# Questions about edits to an antibody against a DUF1844 domain-containing protein

Target, a DUF1844 domain-containing protein from a Vulcanimicrobiota bacterium: MPTVDRMLLEIITTLMLSAHAYLGESPERAADPPSAEIAIDVASVAFERVKERLSSDERLALVQMLTDIRLLYVRKRDA

Starting antibody Fv, heavy and light chains, each numbered straight along its own sequence: VH: EVQLVESGGGLVQPGGSLRLSCAASGYTFSYYRMHWVRQAPGKGLEWVGYNFLEAGFINYNEKFKGRFTISSDKSKNTAYLQMNSLRAEDTAVYYCSRGSSFPPLDYWGQGTLVTVSS VL: DIQMTQSPSSLSASVGDRVTITCRASQAIYKYLAWYQQKPGKAPKLLIYSAFFLQTGVPSRFSGSGSGTDFTLTISSLQPEDFATYYCQEYFSIRYTFGQGTKVEIK

All structures and binding effects described here are computed, and none has been measured.

## Light F92V

Does light F92V, an edit in CDR-L3, make this binder a weaker binder of the target?

Prediction: Yes, much weaker. The parent, here the starting design, stays as it is. In it, light F92 lies against target M65. The V92 variant gives no pose reliable enough to read, so its contacts can't explain the drop. Valine is smaller than phenylalanine and lacks its ring, which may matter.

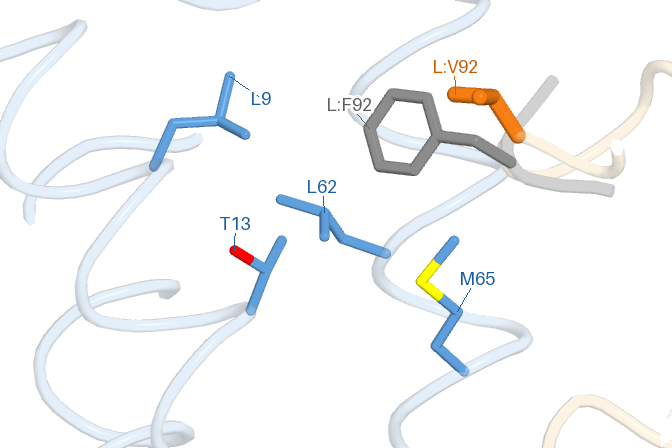
Close-up of light F92V laid onto the earlier design's pose, with the old side chain gray, the new one orange and target residues L9, T13, L62 and M65 blue. The close-ups each come from a single predicted structure, whose polar contacts are dashed; the description keeps to bonds found in a majority of the models.

## Light F92T

Should I expect light F92T to leave binding to the target intact, or change it?

Prediction: Change it, much for the worse. The parent is kept. Threonine is again small and ringless, and it adds a polar hydroxyl where phenylalanine meets the greasy side chain of target M65. That mismatch is a possible reason, but the modelled pose is too uncertain to show what T92 does.

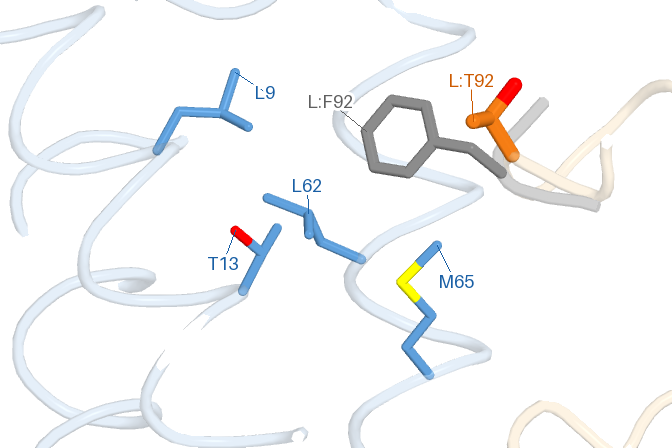
Close-up of light F92T laid onto the earlier design's pose, with target residues L9, T13, L62 and M65.

## Light F92L

With leucine in the same place, does the light F92L variant still hold onto the target as well as before?

Prediction: No, it holds on less well, and the parent remains. Leucine is greasy and fairly large, so it might seem a fair stand-in beside target M65. It still lacks the aromatic ring, one possible reason for the loss. Once more there is no dependable pose to check this against.

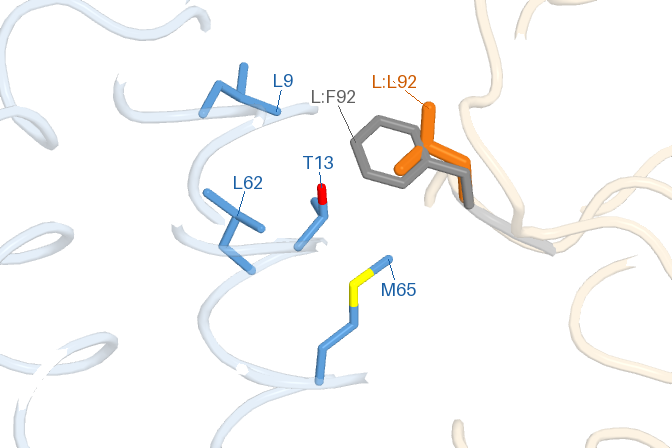
Close-up of light F92L laid onto the earlier design's pose, with target residues L9, T13, L62 and M65.

## Heavy E54H

Is binding to the target preserved in the heavy E54H variant, an edit in CDR-H2?

Prediction: No, it's greatly reduced, so the parent stands. Heavy E54 rests against target L71 in the parent. Histidine removes the acid's negative charge, which may be part of the problem. The variant's pose can't be trusted, so the new contacts remain unknown.

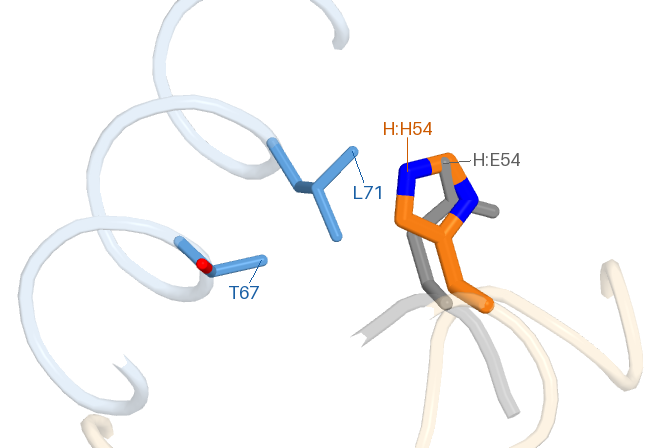
Close-up of heavy E54H laid onto the earlier design's pose, with target residues T67 and L71.

## Heavy N59G

Please excuse the basic question, but what does heavy N59G, also in CDR-H2, do to affinity for the target?

Prediction: It raises it, and N59G is carried forward into the parent. Heavy N59 only grazes target L60 and Q64, and G59, with no side chain beyond a hydrogen, makes no lasting contact at all. Little is given up, then, but the contacts don't explain why binding should improve.

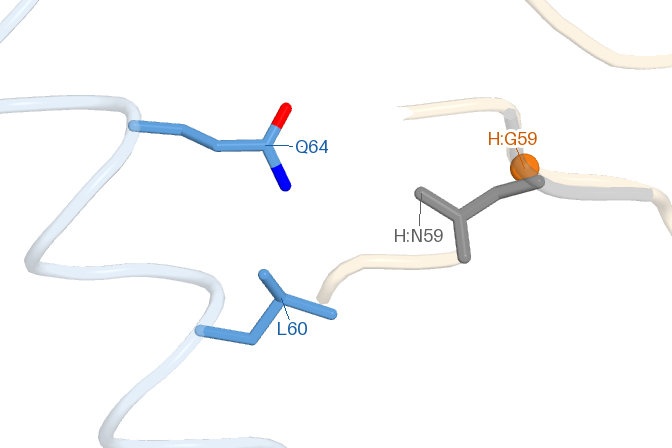
Close-up of heavy N59G, with target residues L60 and Q64.

## Heavy F52N

What consequence does heavy F52N have for the binding of the binder to the target?

Prediction: Binding becomes weaker, and the edit is dropped. In the parent, heavy F52 in CDR-H2 spreads over target Q64, T67, D68 and L71. N52 offers a hydrogen bond to Q64 instead, and nearby heavy F57 loses its own contact with Q64. A likely reason is that a small polar side chain can't replace the broad contact of the phenylalanine ring.

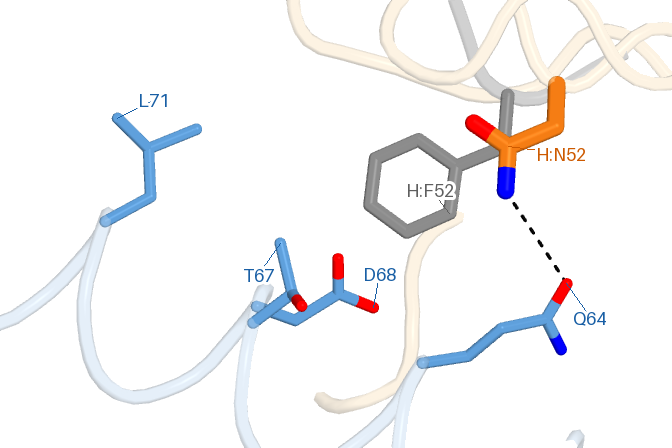
Close-up of heavy F52N, with target residues Q64, T67, D68 and L71.

## Heavy Y50N

Does heavy Y50N make this binder a weaker binder of the target?

Prediction: No, a stronger one. Y50N joins N59G in the parent. This is surprising from the contacts: heavy Y50, in CDR-H2, both hydrogen-bonds to target Q64 and lies against it, while N50 merely brushes it. The listed contacts predict a loss, not a gain, so the reason stays open.

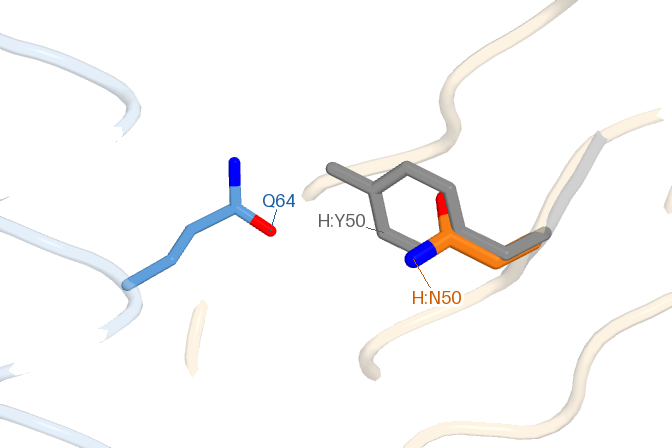
Close-up of heavy Y50N, with target residue Q64.

## Heavy S100K

Should I expect heavy S100K, an edit in CDR-H3, to leave binding to the target intact, or change it?

Prediction: Change it, for the worse. The parent is unchanged. Heavy S100 sits against target D68. K100 instead forms a salt bridge with target E25, but its positive charge also comes near target R75, and that repulsion probably costs something. Elsewhere, heavy E54 gains a salt bridge with R75, while heavy Y32 loses its hydrogen bond and packing there and heavy Y31 loses L71.

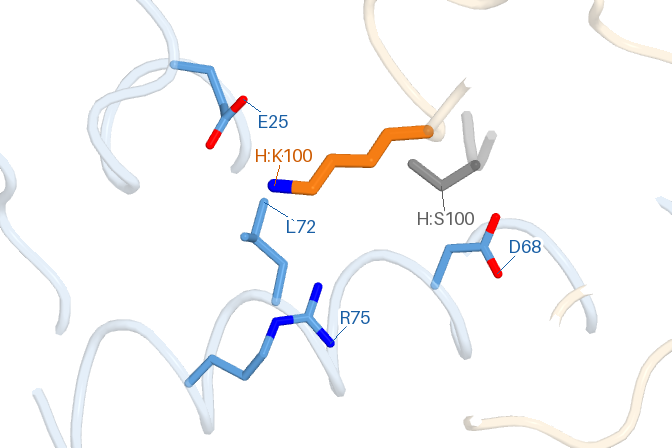
Close-up of heavy S100K, with target residues E25, D68, L72 and R75.

## Light I94K

Does the light I94K variant, edited in CDR-L3, still hold onto the target as well as before?

Prediction: No, it holds on far less well, and the parent is kept. Light I94 nestles against target D57, L60 and A61; K94 keeps only L60. The whole pose shifts, and heavy Y31 and Y32 lose contacts with target L71 and R75. A charged side chain probably suits the greasy L60 and A61 poorly, and no salt bridge with D57 appears to compensate.

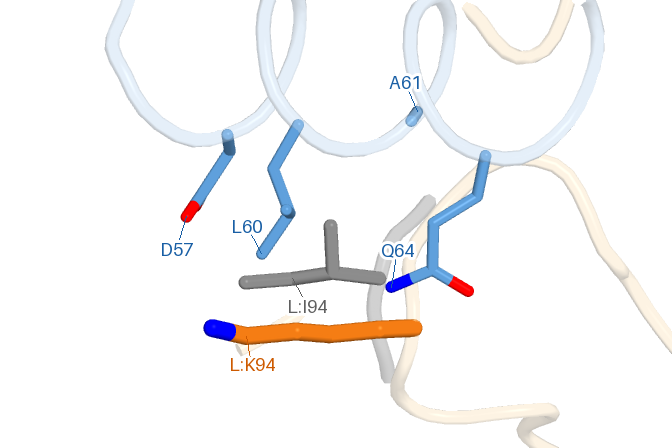
Close-up of light I94K, with target residues D57, L60, A61 and Q64.

## Heavy E54L

Is binding to the target preserved in the heavy E54L variant?

Prediction: No, it's strongly reduced, and the parent stays. Although leucine is greasy like target L71, L54 touches it only lightly, where heavy E54 rests firmly against it. Heavy F52 also loses L71, and heavy Y32 loses R75. Like histidine here, leucine lacks glutamate's negative charge. That may be the shared weakness, though the parent shows no salt bridge from E54.

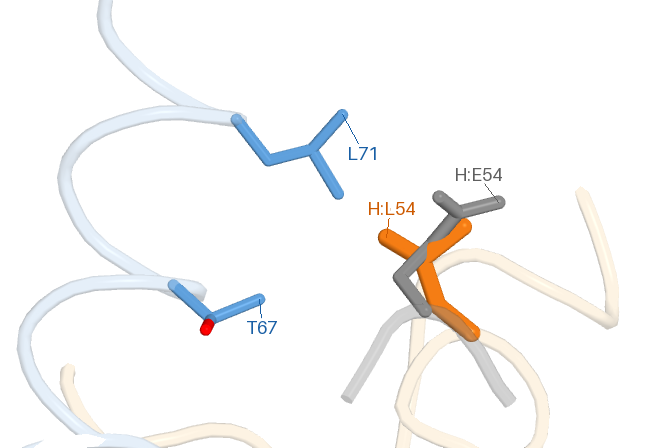
Close-up of heavy E54L, with target residues T67 and L71.

## Light I94T

Please excuse another basic question, but what does light I94T do to affinity for the target?

Prediction: It reduces it, by a lot, so the parent remains. T94 still touches target L60 and A61 but gives up D57, and heavy Y32 no longer lies against R75. Threonine is smaller and more polar than isoleucine, which probably makes it a poorer partner for this largely greasy patch.

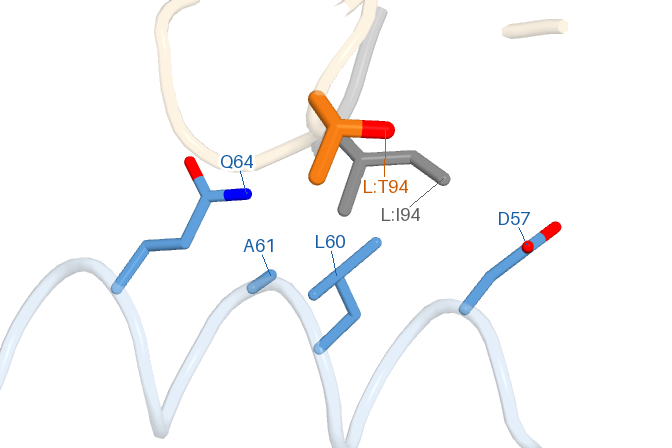
Close-up of light I94T, with target residues D57, L60, A61 and Q64.

## Heavy Y32W

What consequence does heavy Y32W, an edit in CDR-H1, have for the binding of the binder to the target?

Prediction: Next to none; binding is about the same, and the edit is not adopted. Heavy Y32 hydrogen-bonds to target R75 and also lies against it. W32 loses the hydrogen bond but keeps the packing. Its large aromatic side chain may make up for the lost bond.

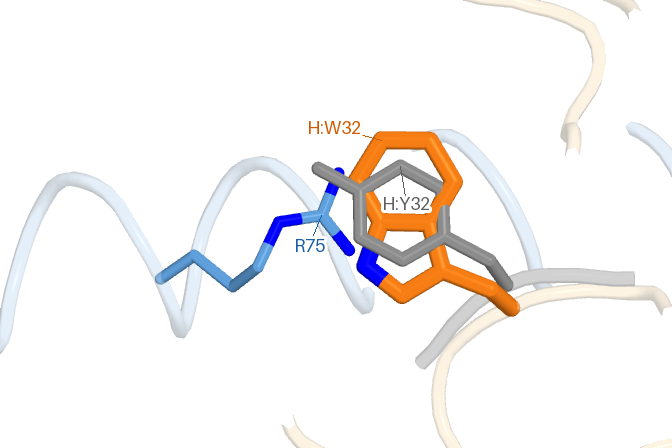
Close-up of heavy Y32W, with target residue R75.

## Heavy Y32K

Does heavy Y32K make this binder a weaker binder of the target?

Prediction: Yes, weaker, and the parent is retained. K32 settles on no target residue, and neighboring heavy Y31 lets go of R75 too. Lysine and target R75 are both positively charged, so repulsion is a likely reason, along with the loss of the aromatic ring that tryptophan keeps.

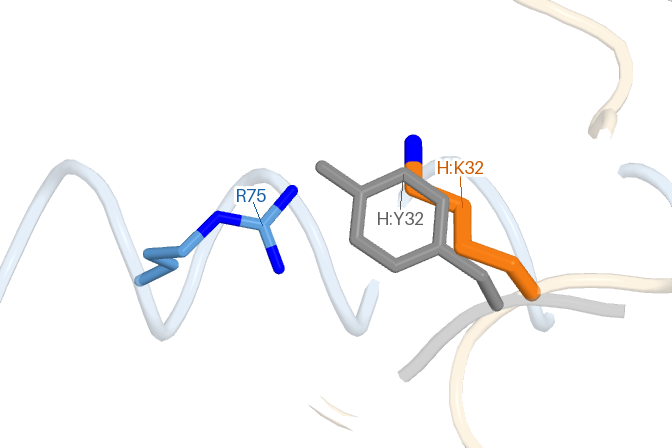
Close-up of heavy Y32K, with target residue R75.

## Light Y49I

Should I expect light Y49I, a framework edit, to leave binding to the target intact, or change it?

Prediction: Change it, for the worse. The parent stays. Light Y49 hydrogen-bonds to target H20 and lies against it; I49 just skims it. Isoleucine's side chain can't hydrogen-bond, a probable reason for the loss. Heavy F57 and S101 gain contacts with T67 and M65, but heavy Y31 and Y32 lose theirs with L71 and R75.

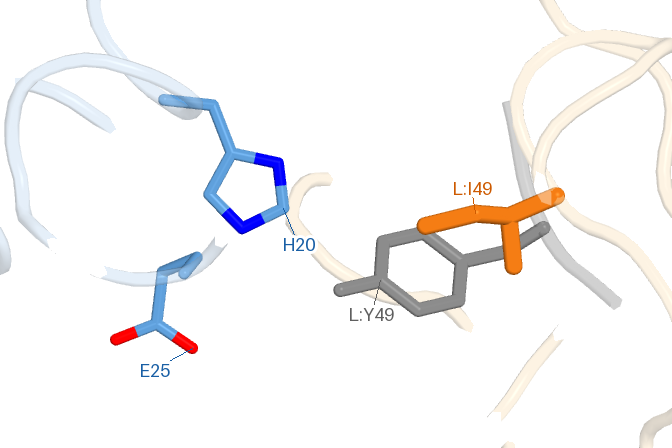
Close-up of light Y49I, with target residues H20 and E25.

## Light K31R

Does the light K31R variant, edited in CDR-L1, still hold onto the target as well as before?

Prediction: Yes, about as well, though without a gain to carry forward. Both K31 and R31 lie against target L17. The two side chains are long and positively charged, so a near-neutral result is unsurprising.

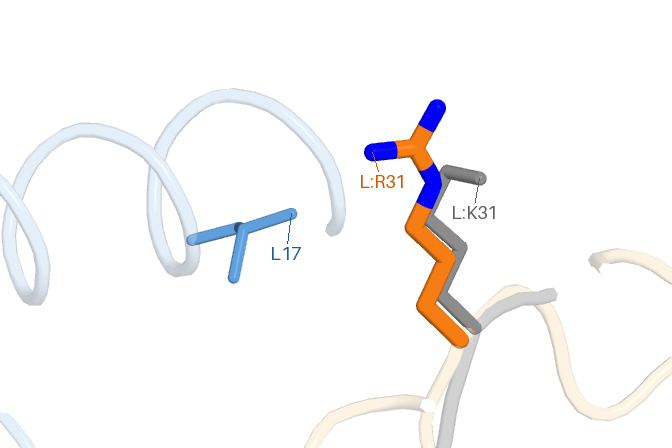
Close-up of light K31R, with target residue L17.

## Light F92A

Is binding to the target preserved in the light F92A variant?

Prediction: Yes, roughly preserved, and the parent keeps its phenylalanine. A92 only skims target A61 and M65. Light Y30 and Y32 gain hydrogen bonds to target R6 and T13, which may offset lost packing by Y30 on T13 and by heavy Y31 and Y32 on R75. Alanine is smaller than valine, threonine or leucine, so lost size alone can't explain those weaker variants. They were also tried before heavy N59G and Y50N were in place.

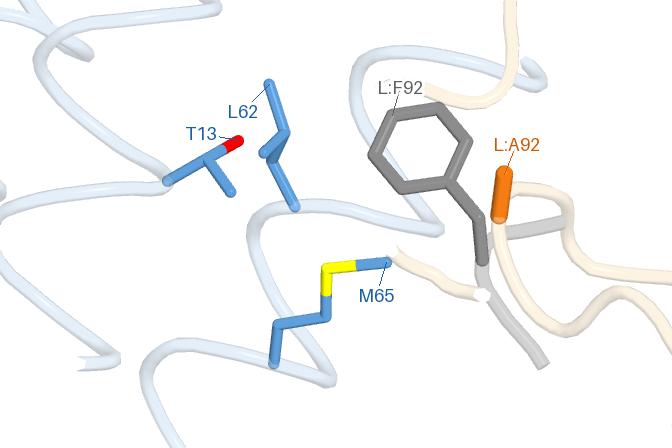
Close-up of light F92A, with target residues T13, L62 and M65.

## Heavy S30V

Please excuse the simple question, but what does heavy S30V, in CDR-H1, do to affinity for the target?

Prediction: It leaves it more or less alone, and the edit is not taken up. S30 and V30 alike make only glancing contact with target L71, so the swap has little to act on. Heavy F102 gains contact with L17 while light Y30 loses T13.

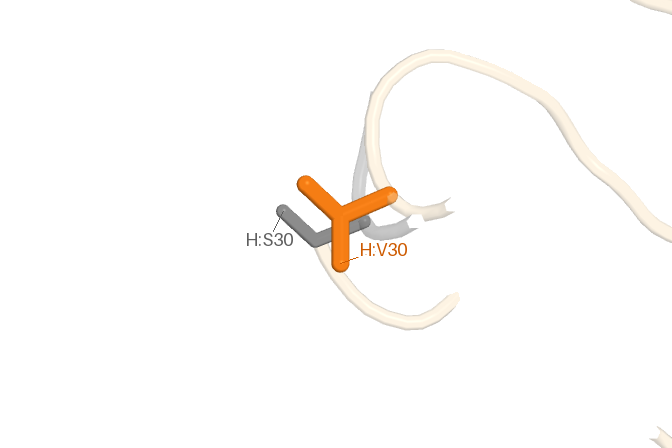
Close-up of heavy S30V, where no target residue is close enough to be drawn.

## Light Y30N

What consequence does light Y30N, in CDR-L1, have for the binding of the binder to the target?

Prediction: Binding becomes stronger, and Y30N enters the parent. Light Y30 lies against target E10 and T13; N30 trades this for hydrogen bonds to T13 and T14, a polar match that may help. Heavy A55, F102 and P103 gain contacts with T67, M65 and H20. Light K31, F53 and F92 lose theirs with L17, H20 and M65, so the benefit can't be pinned on N30 alone.

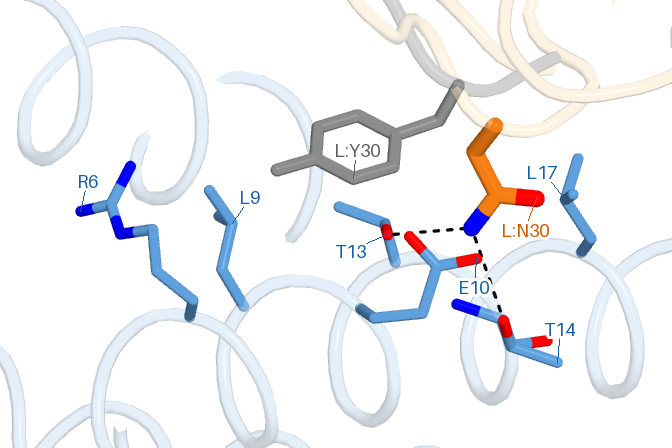
Close-up of light Y30N, with target residues R6, L9, E10, T13, T14 and L17.

## Heavy N59G + heavy Y50N + light Y30N

Which design comes out best overall?

Prediction: The one carrying these edits together, expected to bind far more strongly than the starting design, with a confidently modelled interface.

Best design, heavy and light chains: VH: EVQLVESGGGLVQPGGSLRLSCAASGYTFSYYRMHWVRQAPGKGLEWVGNNFLEAGFIGYNEKFKGRFTISSDKSKNTAYLQMNSLRAEDTAVYYCSRGSSFPPLDYWGQGTLVTVSS VL: DIQMTQSPSSLSASVGDRVTITCRASQAINKYLAWYQQKPGKAPKLLIYSAFFLQTGVPSRFSGSGSGTDFTLTISSLQPEDFATYYCQEYFSIRYTFGQGTKVEIK

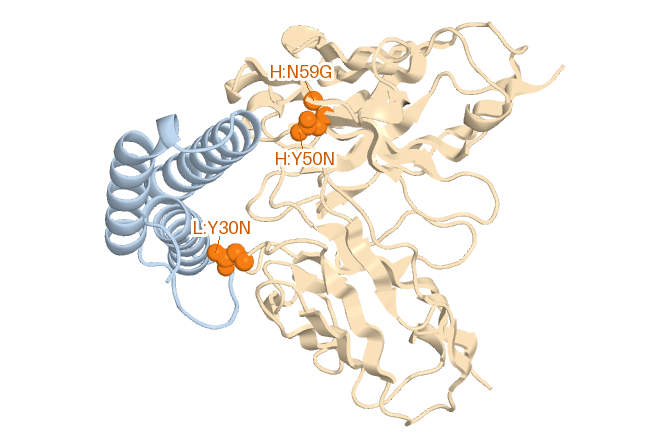
The whole final complex, with the target pale blue, the binder pale orange and the side chains that differ from the start shown as orange spheres.

## What does this target want from a binder?

The predictions favor a broad aromatic side chain at heavy 52, lying across target Q64, T67, D68 and L71, and an aromatic one at heavy 32, beside R75. They favor keeping glutamate at heavy 54, since both histidine and leucine cost much there. At light 94 they favor greasy isoleucine against D57, L60 and A61, and at light 49 tyrosine beside H20.

Some positions look important but are untested. Heavy R33 and light R95 form salt bridges with target D68 and D57, heavy S101 hydrogen-bonds to D68, and heavy F102 fills a greasy area around M16, L17 and I69. Keeping them is sensible, but no variant shows what they are worth.

Bigger is not always better. Glycine at heavy 59 and asparagine at heavy 50 and light 30 are each predicted to help, though the contacts explain the heavy-chain gains poorly. Light 92 remains unsettled: valine, threonine and leucine hurt in the starting design, yet alanine is nearly neutral in a later parent.

What to avoid, on these predictions, is lysine near target R75, as at heavy 32 and 100, and polar or charged replacements for light I94.